The target is a DUF2384 domain-containing protein from Rhodanobacteraceae.

Target sequence: MNAIEEGVLSMHNSESFKHMGARLEELHAAREQAAFAAFSMLEERWNEFSDMLIIGLGDRTRAVWWMCTRQRSLEGKNAYQVIADGEQDRLWDVVEDLCGTQEC

Starting minibinder: SRMSEEELEELLRRLRERFEELARSEEDRRLFEEMERSLREKYEEEPNVLAVLVHAAKLARKFSEEIRKALAEVVKEMA

Predicted complex (target, then binder):
């Protein structure tokens, strides 16, 4: 193999990397839409918790992403997975601890 | 921020007021006495306004929907 083949790789892969970049942006946008839509549903179905989460974290956008983030205290699950498992009472404990440590 | 003793007593007073409007059974009353005890213990351990209020919201879930919603309203108003 030679340097020309390595240089040509960038030329022929330009369209492939453009495609990969565009695909990743589509997935990023879709993830963002899903996160906010899920939080809207949470607000409708469990407004006591979503209200306290927003207050504890300081703004709604932080709460939206907190719900989607994998948490070590939840064994690597995000909060929606914990709710789906029927273990939502654990979320009160986690948020309470966050507020107590001033990380809220 | 730190919760004052006056704020704790006001929280407990408002929770009891709404509870008494809606309470229907001895089990409801037993749960409420436990809630008061737990909130005072939480305050002694961690007199942080938001931590105590989140703890109150957590404890309210043990009640029927009608009582839970009323207690949750008090928690939200105090936040």
């Amino acid at each position: 193999m030679n340097a020309i083949e390595e240089g040509v790789l960038s030329m022929h892969n330009s369209e492939s990397f453009k495609h990969m970049g565009a695909r990743l942006e589509e997935l990023h946008a879709a993830r963002e839409q899903a996160a906010f839509a899920a939080f809207s549903m949470l607000e409708e179905r469990w407004n006591e918790f979503s209200d306290m989460l927003i207050i504890g974290l300081g703004d709604r956008t932080r709460a939206v992403w907190w719900m989607c983030t994998r948490q070590r205290s939840l064994e690597g699950k995000n909060a929606y997975q914990v709710i789906a498992d029927g273990e939502q009472d654990r979320l009160w404990d986690v948020v309470e601890d966050l507020c107590g440590t001033q990380e809220c | 921020s730190r919760m004052s003793e006056e704020e704790l007593e006001e929280l407990l007073r408002r929770l009891r007021e709404r509870f008494e409007e809606l309470a229907r059974s001895e089990e409801d009353r037993r749960l409420f006495e436990e809630m008061e005890r737990s909130l005072r213990e939480k305050y002694e351990e961690e007199p942080n306004v938001l931590a105590v209020l989140v703890h109150a919201a957590k404890l309210a879930r043990k009640f029927s929907e009608e009582i839970r919603k009323a207690l949750a309203e008090v928690v939200k108003e105090m936040a």

All structures and changes in binding described here are predictions, not measurements.

## Candidate 1

Q: What do the binder mutations K42Y, L53F and K58V do together?

A: Predicted binding is reduced. In the starting design, K42 forms a salt bridge with target E96, K58 with target D93 and E96, and L53 grazes target M52. The candidate has no reliable pose, but losing the positive charges is a plausible cause.

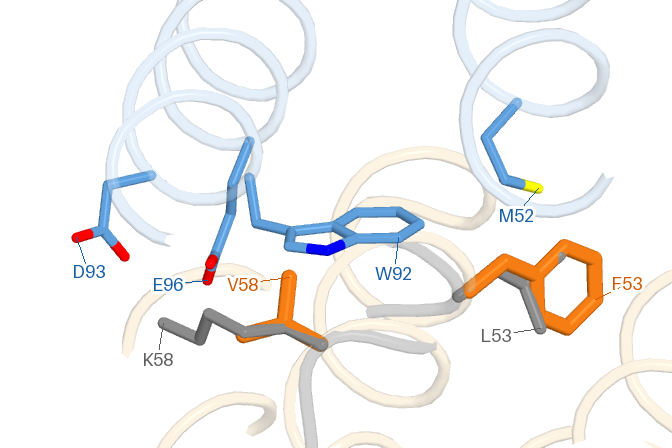
K58V and L53F overlaid on the earlier pose near target M52, W92, D93 and E96, with old side chains gray, new ones orange and target residues blue. Each close-up shows one of several predicted models, with close polar atoms joined by dashes; a bond that most other predictions lack is treated as absent in the text.

## Candidate 2

Q: How does A51G, in helix 3, fare?

A: Predicted binding is essentially unchanged, and the starting design stays. Alanine only brushes target E96, C99 and G100, so its methyl group probably contributes little. Glycine still skims E96 and C99, while binder V54 gains packing on C99.

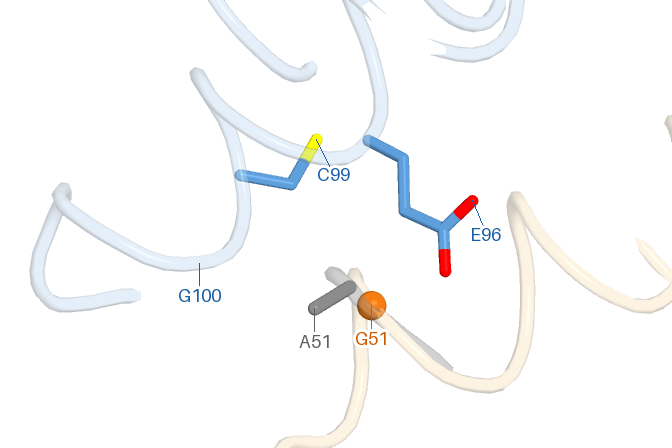
A51G beside target E96, C99 and G100.

## Candidate 3

Q: What happens with A57K, further along that helix?

A: It is inferior by the score. Alanine rests against target W92, where a long, charged lysine may not fit, though the candidate's pose is too uncertain to tell.

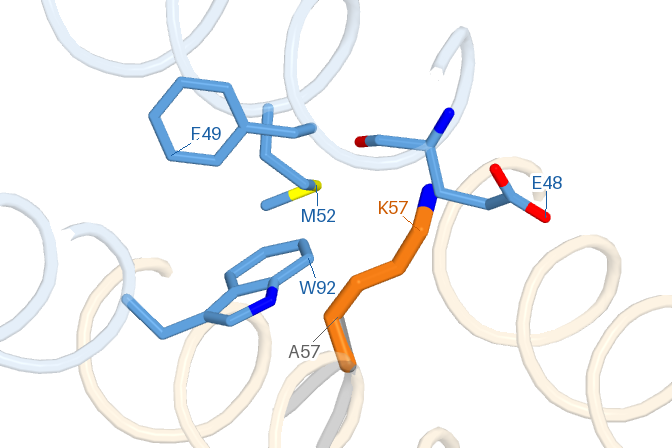
A57K overlaid on the earlier pose near target E48, F49, M52 and W92.

## Candidate 4

Q: What comes of A72F, in helix 4?

A: The candidate is predicted to bind much more tightly and becomes the best design so far. Alanine reaches only target E48, whereas phenylalanine also packs against D51 and M52. The ring probably fills spare room, covering the methionine and the nonpolar stems of the acidic side chains.

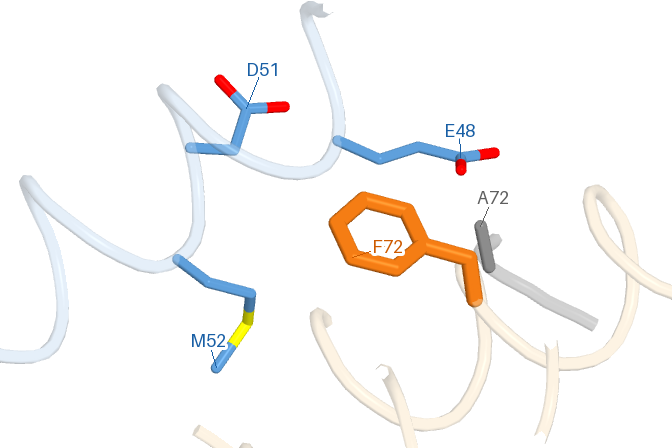
A72F with target E48, D51 and M52.

## Candidate 5

Q: And F72N, at the same position?

A: Predicted binding is greatly reduced. The small, polar asparagine keeps target E48 but loses D51 and M52, and binder R68 stops packing on E48. This supports the idea that the site favors a large nonpolar surface.

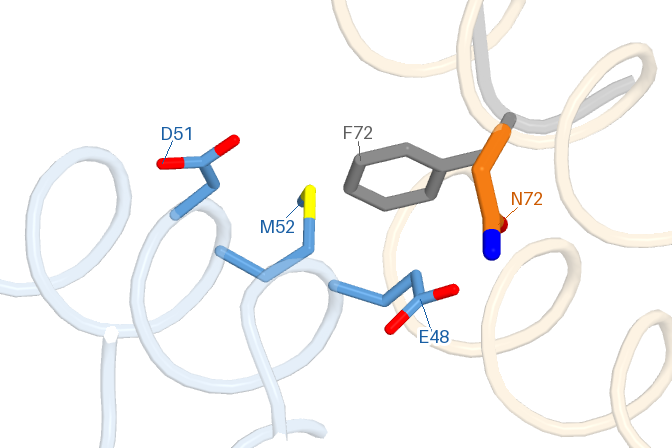
F72N with target E48, D51 and M52.

## Candidate 6

Q: What follows from the charge reversal K58E?

A: It is far inferior by the score. Glutamate still lies against target W92, but lysine's salt bridges to D93 and E96 give way to like charges at close range. Binder E46 also ends up near target D97. Repulsion from this acidic patch is the likely explanation.

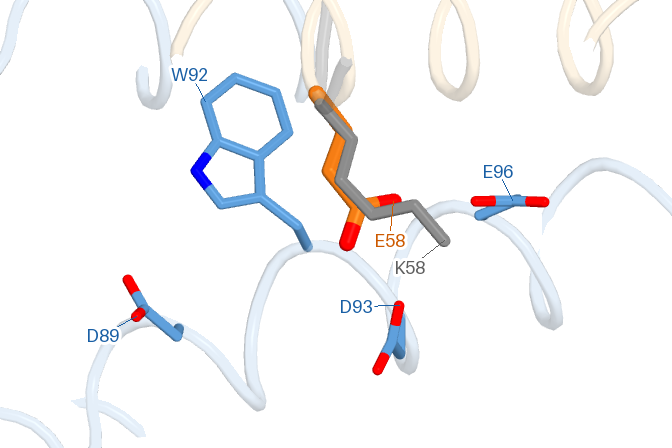
K58E among target D89, W92, D93 and E96.

## Candidate 7

Q: How does K58E do alongside R61Q and V75T?

A: This combination is predicted to bind much more weakly. It removes the charges that pair binder K58 with target D93 and E96 and binder R61 with target D89, and makes V75's contact site on target M52 more polar. No dependable pose emerges, and K58E alone could account for the decline.

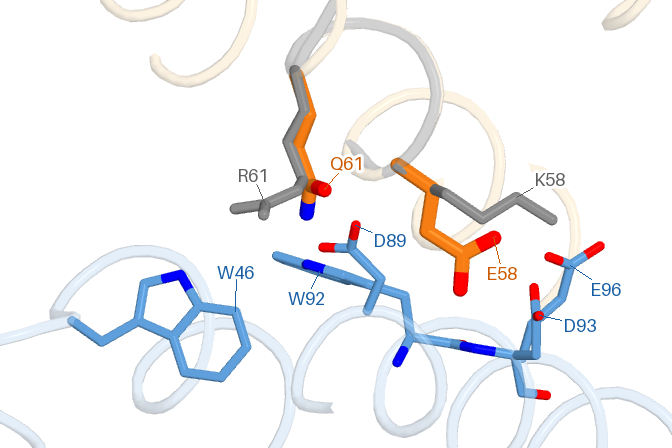
R61Q and K58E overlaid on the earlier pose near target W46, D89, W92, D93 and E96.

## Candidate 8

Q: What is the effect of E46R, L53I and R61K?

A: Predicted binding is reduced. R46 loses glutamate's hydrogen bond to the backbone of target G100, and binder A51 leaves target C99. However, I53 packs more fully on target M52, and K61 preserves arginine's contacts with target D89 and W92. These mixed changes single out no cause.

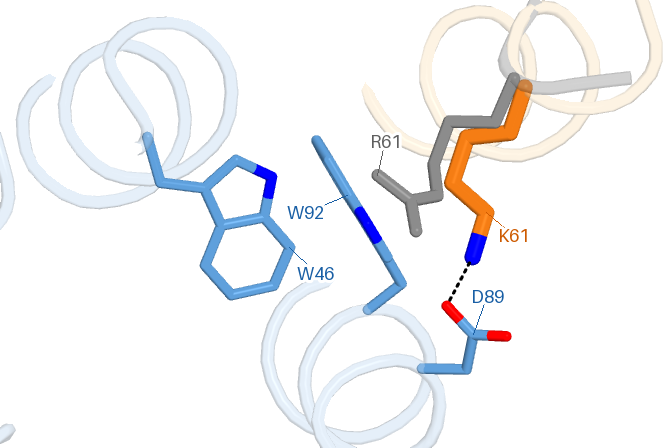
R61K with target W46, D89 and W92.

## Candidate 9

Q: Where do E46M, A51V and M78R lead?

A: The candidate is superior by the score, and all three mutations are carried forward. M46, in a loop, packs on target G100 without glutamate's hydrogen bond. V51 lies against target C99 as alanine did, and position 78 has no lasting contact before or after. Binder K58 even loses its salt bridge to target E96, so the contacts do not explain the gain.

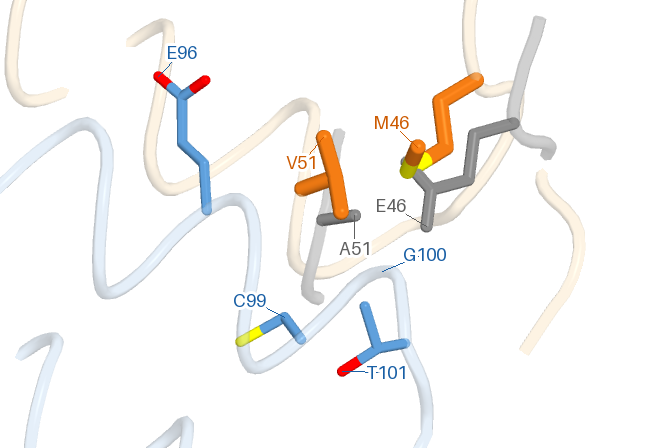
A51V and E46M near target E96, C99, G100 and T101.

## Candidate 10

Q: What about the aromatic pair K58W and R61Y?

A: Predicted binding falls sharply. Binder K58 and R61 both pack on target W92, with K58 also bridging to D93 and R61 touching W46. The rings remove positive charge and may crowd the site, although no trustworthy pose is available to confirm this.

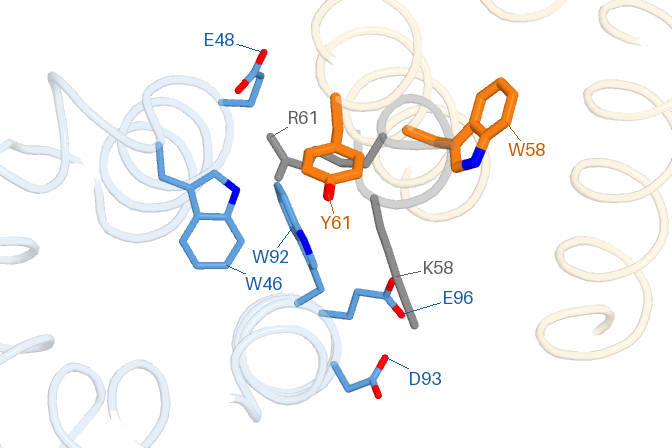
R61Y and K58W overlaid on the earlier pose near target W46, E48, W92, D93 and E96.

## Candidate 11

Q: How does V51Y compare?

A: It is predicted to bind more weakly. Tyrosine trades valine's packing on target C99 for contact with E96 and G100, suggesting that the ring is too large to settle against the cysteine.

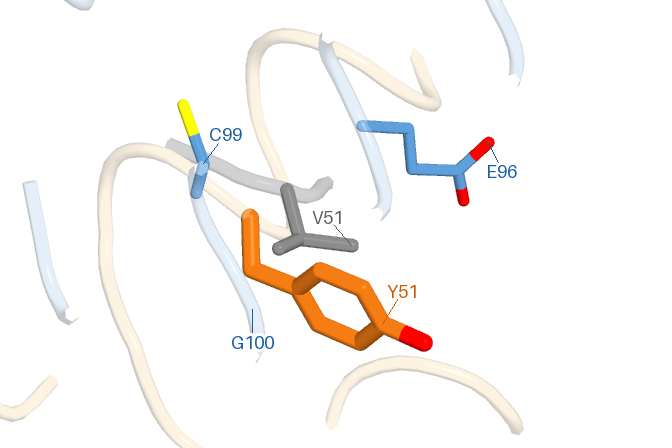
V51Y beside target E96, C99 and G100.

## Candidate 12

Q: What results from V54K with K76R?

A: The pair is far inferior by the score, and its pose is uncertain. Binder V54 sits against target M52, W92, V95 and E96, a largely nonpolar patch where burying a charge would be costly. K76R retains the charge that pairs with target D51, making V54K the likelier, though unproven, cause.

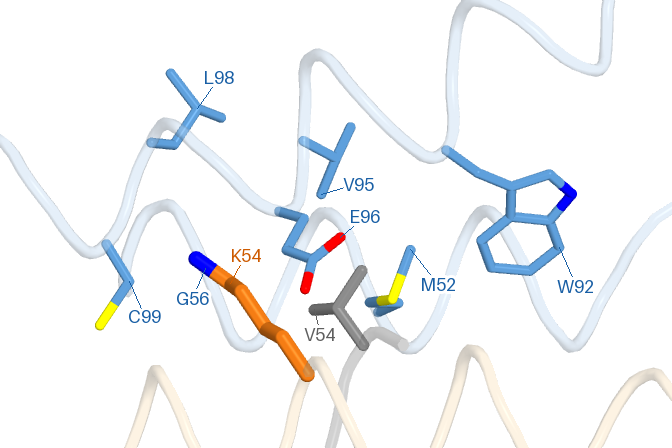
V54K among target M52, G56, W92, V95, E96, L98 and C99.

## Candidate 13

Q: What does R68K do in helix 4?

A: Predicted binding is reduced, although lysine keeps the salt bridge to target E48. Binder L50 gains packing on target C104, but binder E65 comes close to E48. That repulsion, or the loss of arginine's broader charged group, may be responsible.

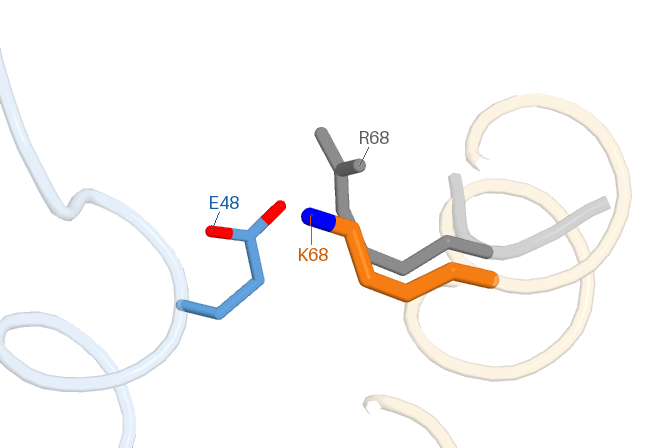
R68K with target E48.

## Candidate 14

Q: How do H55R and R61Q fare together?

A: Predicted binding is greatly improved, making this the best design so far. R55 replaces histidine's hydrogen bond to target E96 with a salt bridge, suiting the acidic surface. Q61 hydrogen-bonds to target W46, where arginine only packed, and stays against W92. Binder K58 and K76 also gain packing on target D89 and D51, respectively. Neither mutation is tested alone, so the credit belongs to the pair.

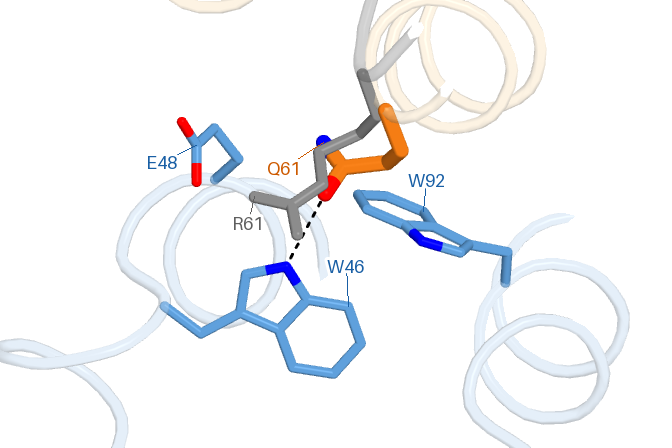
R61Q with target W46, E48 and W92.

## Candidate 15

Q: What happens with V54I and Q61Y?

A: The candidate is inferior by the score. I54 adds target W92 and C99 to valine's contacts with V95 and E96. Y61 keeps a hydrogen bond to target W46 and adds one to E48, while binder K76 loses packing on target D51. The added contacts do not explain the decline, though extra bulk may strain the fit.

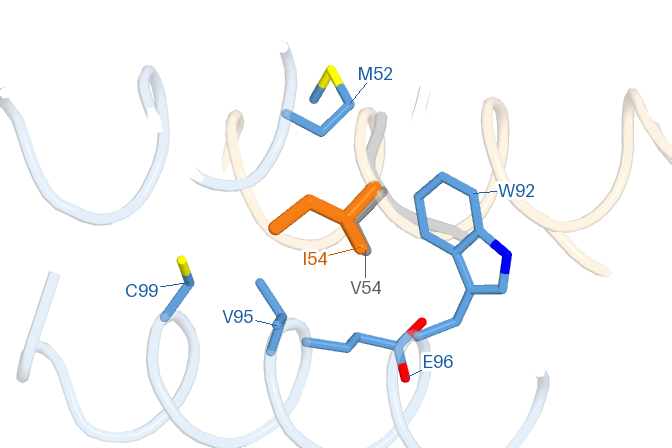
V54I among target M52, W92, V95, E96 and C99.

## Candidate 16

Q: What comes of Q61R with F72M?

A: They give much weaker predicted binding. R61 reaches target E48 and the R45 backbone but gives up glutamine's hydrogen bond to W46 and packing on W92. M72 loses the ring's contacts with target D51 and M52, as asparagine did, and binder K58 loses its salt bridge to target D93. Either mutation could contribute.

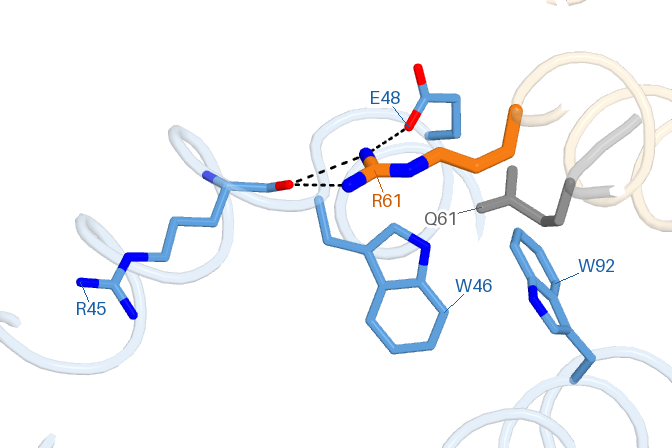
Q61R with target R45, W46, E48 and W92.

## Candidate 17

Q: How does the set K42T, V51I and K58F perform?

A: Predicted binding is greatly reduced. T42 loses lysine's salt bridge to target E96, and I51 slips off target C99. F58 still packs on target D89 and W92 but cannot pair with D93. Binder V75 also leaves target M52. The lost charge pairs probably matter, though their share cannot be isolated.

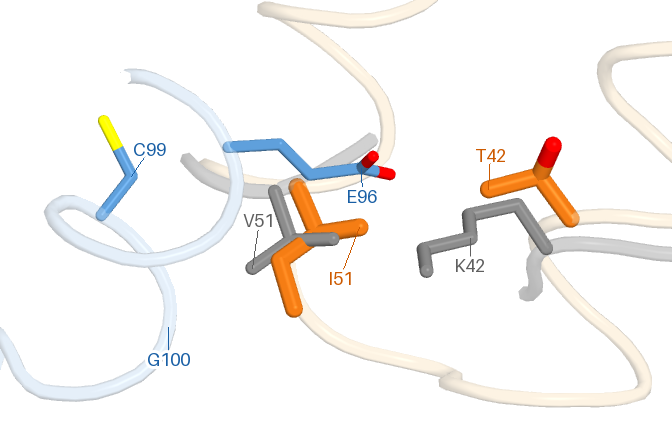
V51I and K42T near target E96, C99 and G100.

## Candidate 18

Q: What if E44A accompanies Q61R and F72M?

A: This candidate is far inferior by the score. Binder position 44, in helix 2, has no stable target contact with either side chain. R61 again exchanges the hydrogen bond to target W46 and packing on W92 for a salt bridge with E48, and M72 touches only E48. The repeated pair is the probable cause.

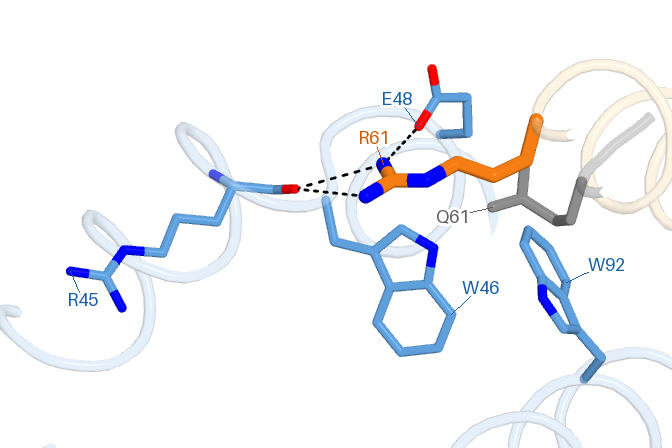
Q61R beside target R45, W46, E48 and W92.

## What the target wants

Candidate 14 is the best overall, carrying E46M, A51V, H55R, R61Q, A72F and M78R. It has a confidently modelled interface and is predicted to bind much more tightly than the starting design.

Final sequence: SRMSEEELEELLRRLRERFEELARSEEDRRLFEEMERSLREKYEEMPNVLVVLVRAAKLAQKFSEEIRKALFEVVKERA

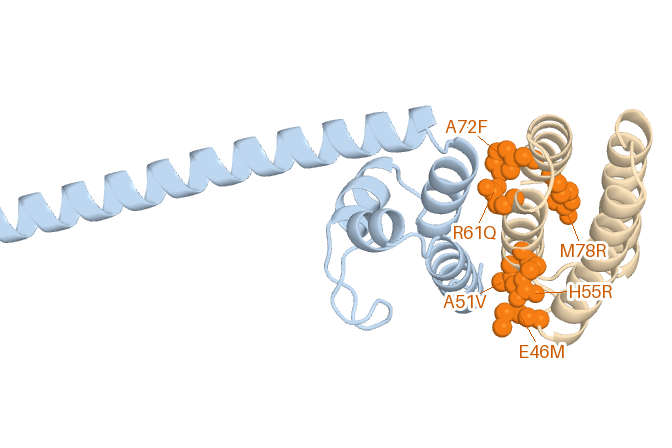
The final complex, with the target pale blue, the binder pale orange and side chains that differ from the start as orange spheres.

The predictions favor positive binder side chains facing the target's acidic residues: K42 and R55 at E96, K58 at D93, R68 (preferred to lysine) at E48, and K76 at D51. They also favor an aromatic ring at binder position 72, covering target E48, D51 and M52, with binder V75 alongside.

On helix 3, compact nonpolar residues appear to suit the target: binder L50 and V51 against C99, V54 against V95, and A57 against W92. Binder Q61 offers a hydrogen bond to target W46, though its benefit is seen only together with R55.

The predictions argue against a negative charge at binder position 58, asparagine at 72, tyrosine at 51 and lysine at 57. Less certainly, because they come with other mutations, they also disfavor uncharged residues at 42 or 58, lysine at 54 and methionine at 72.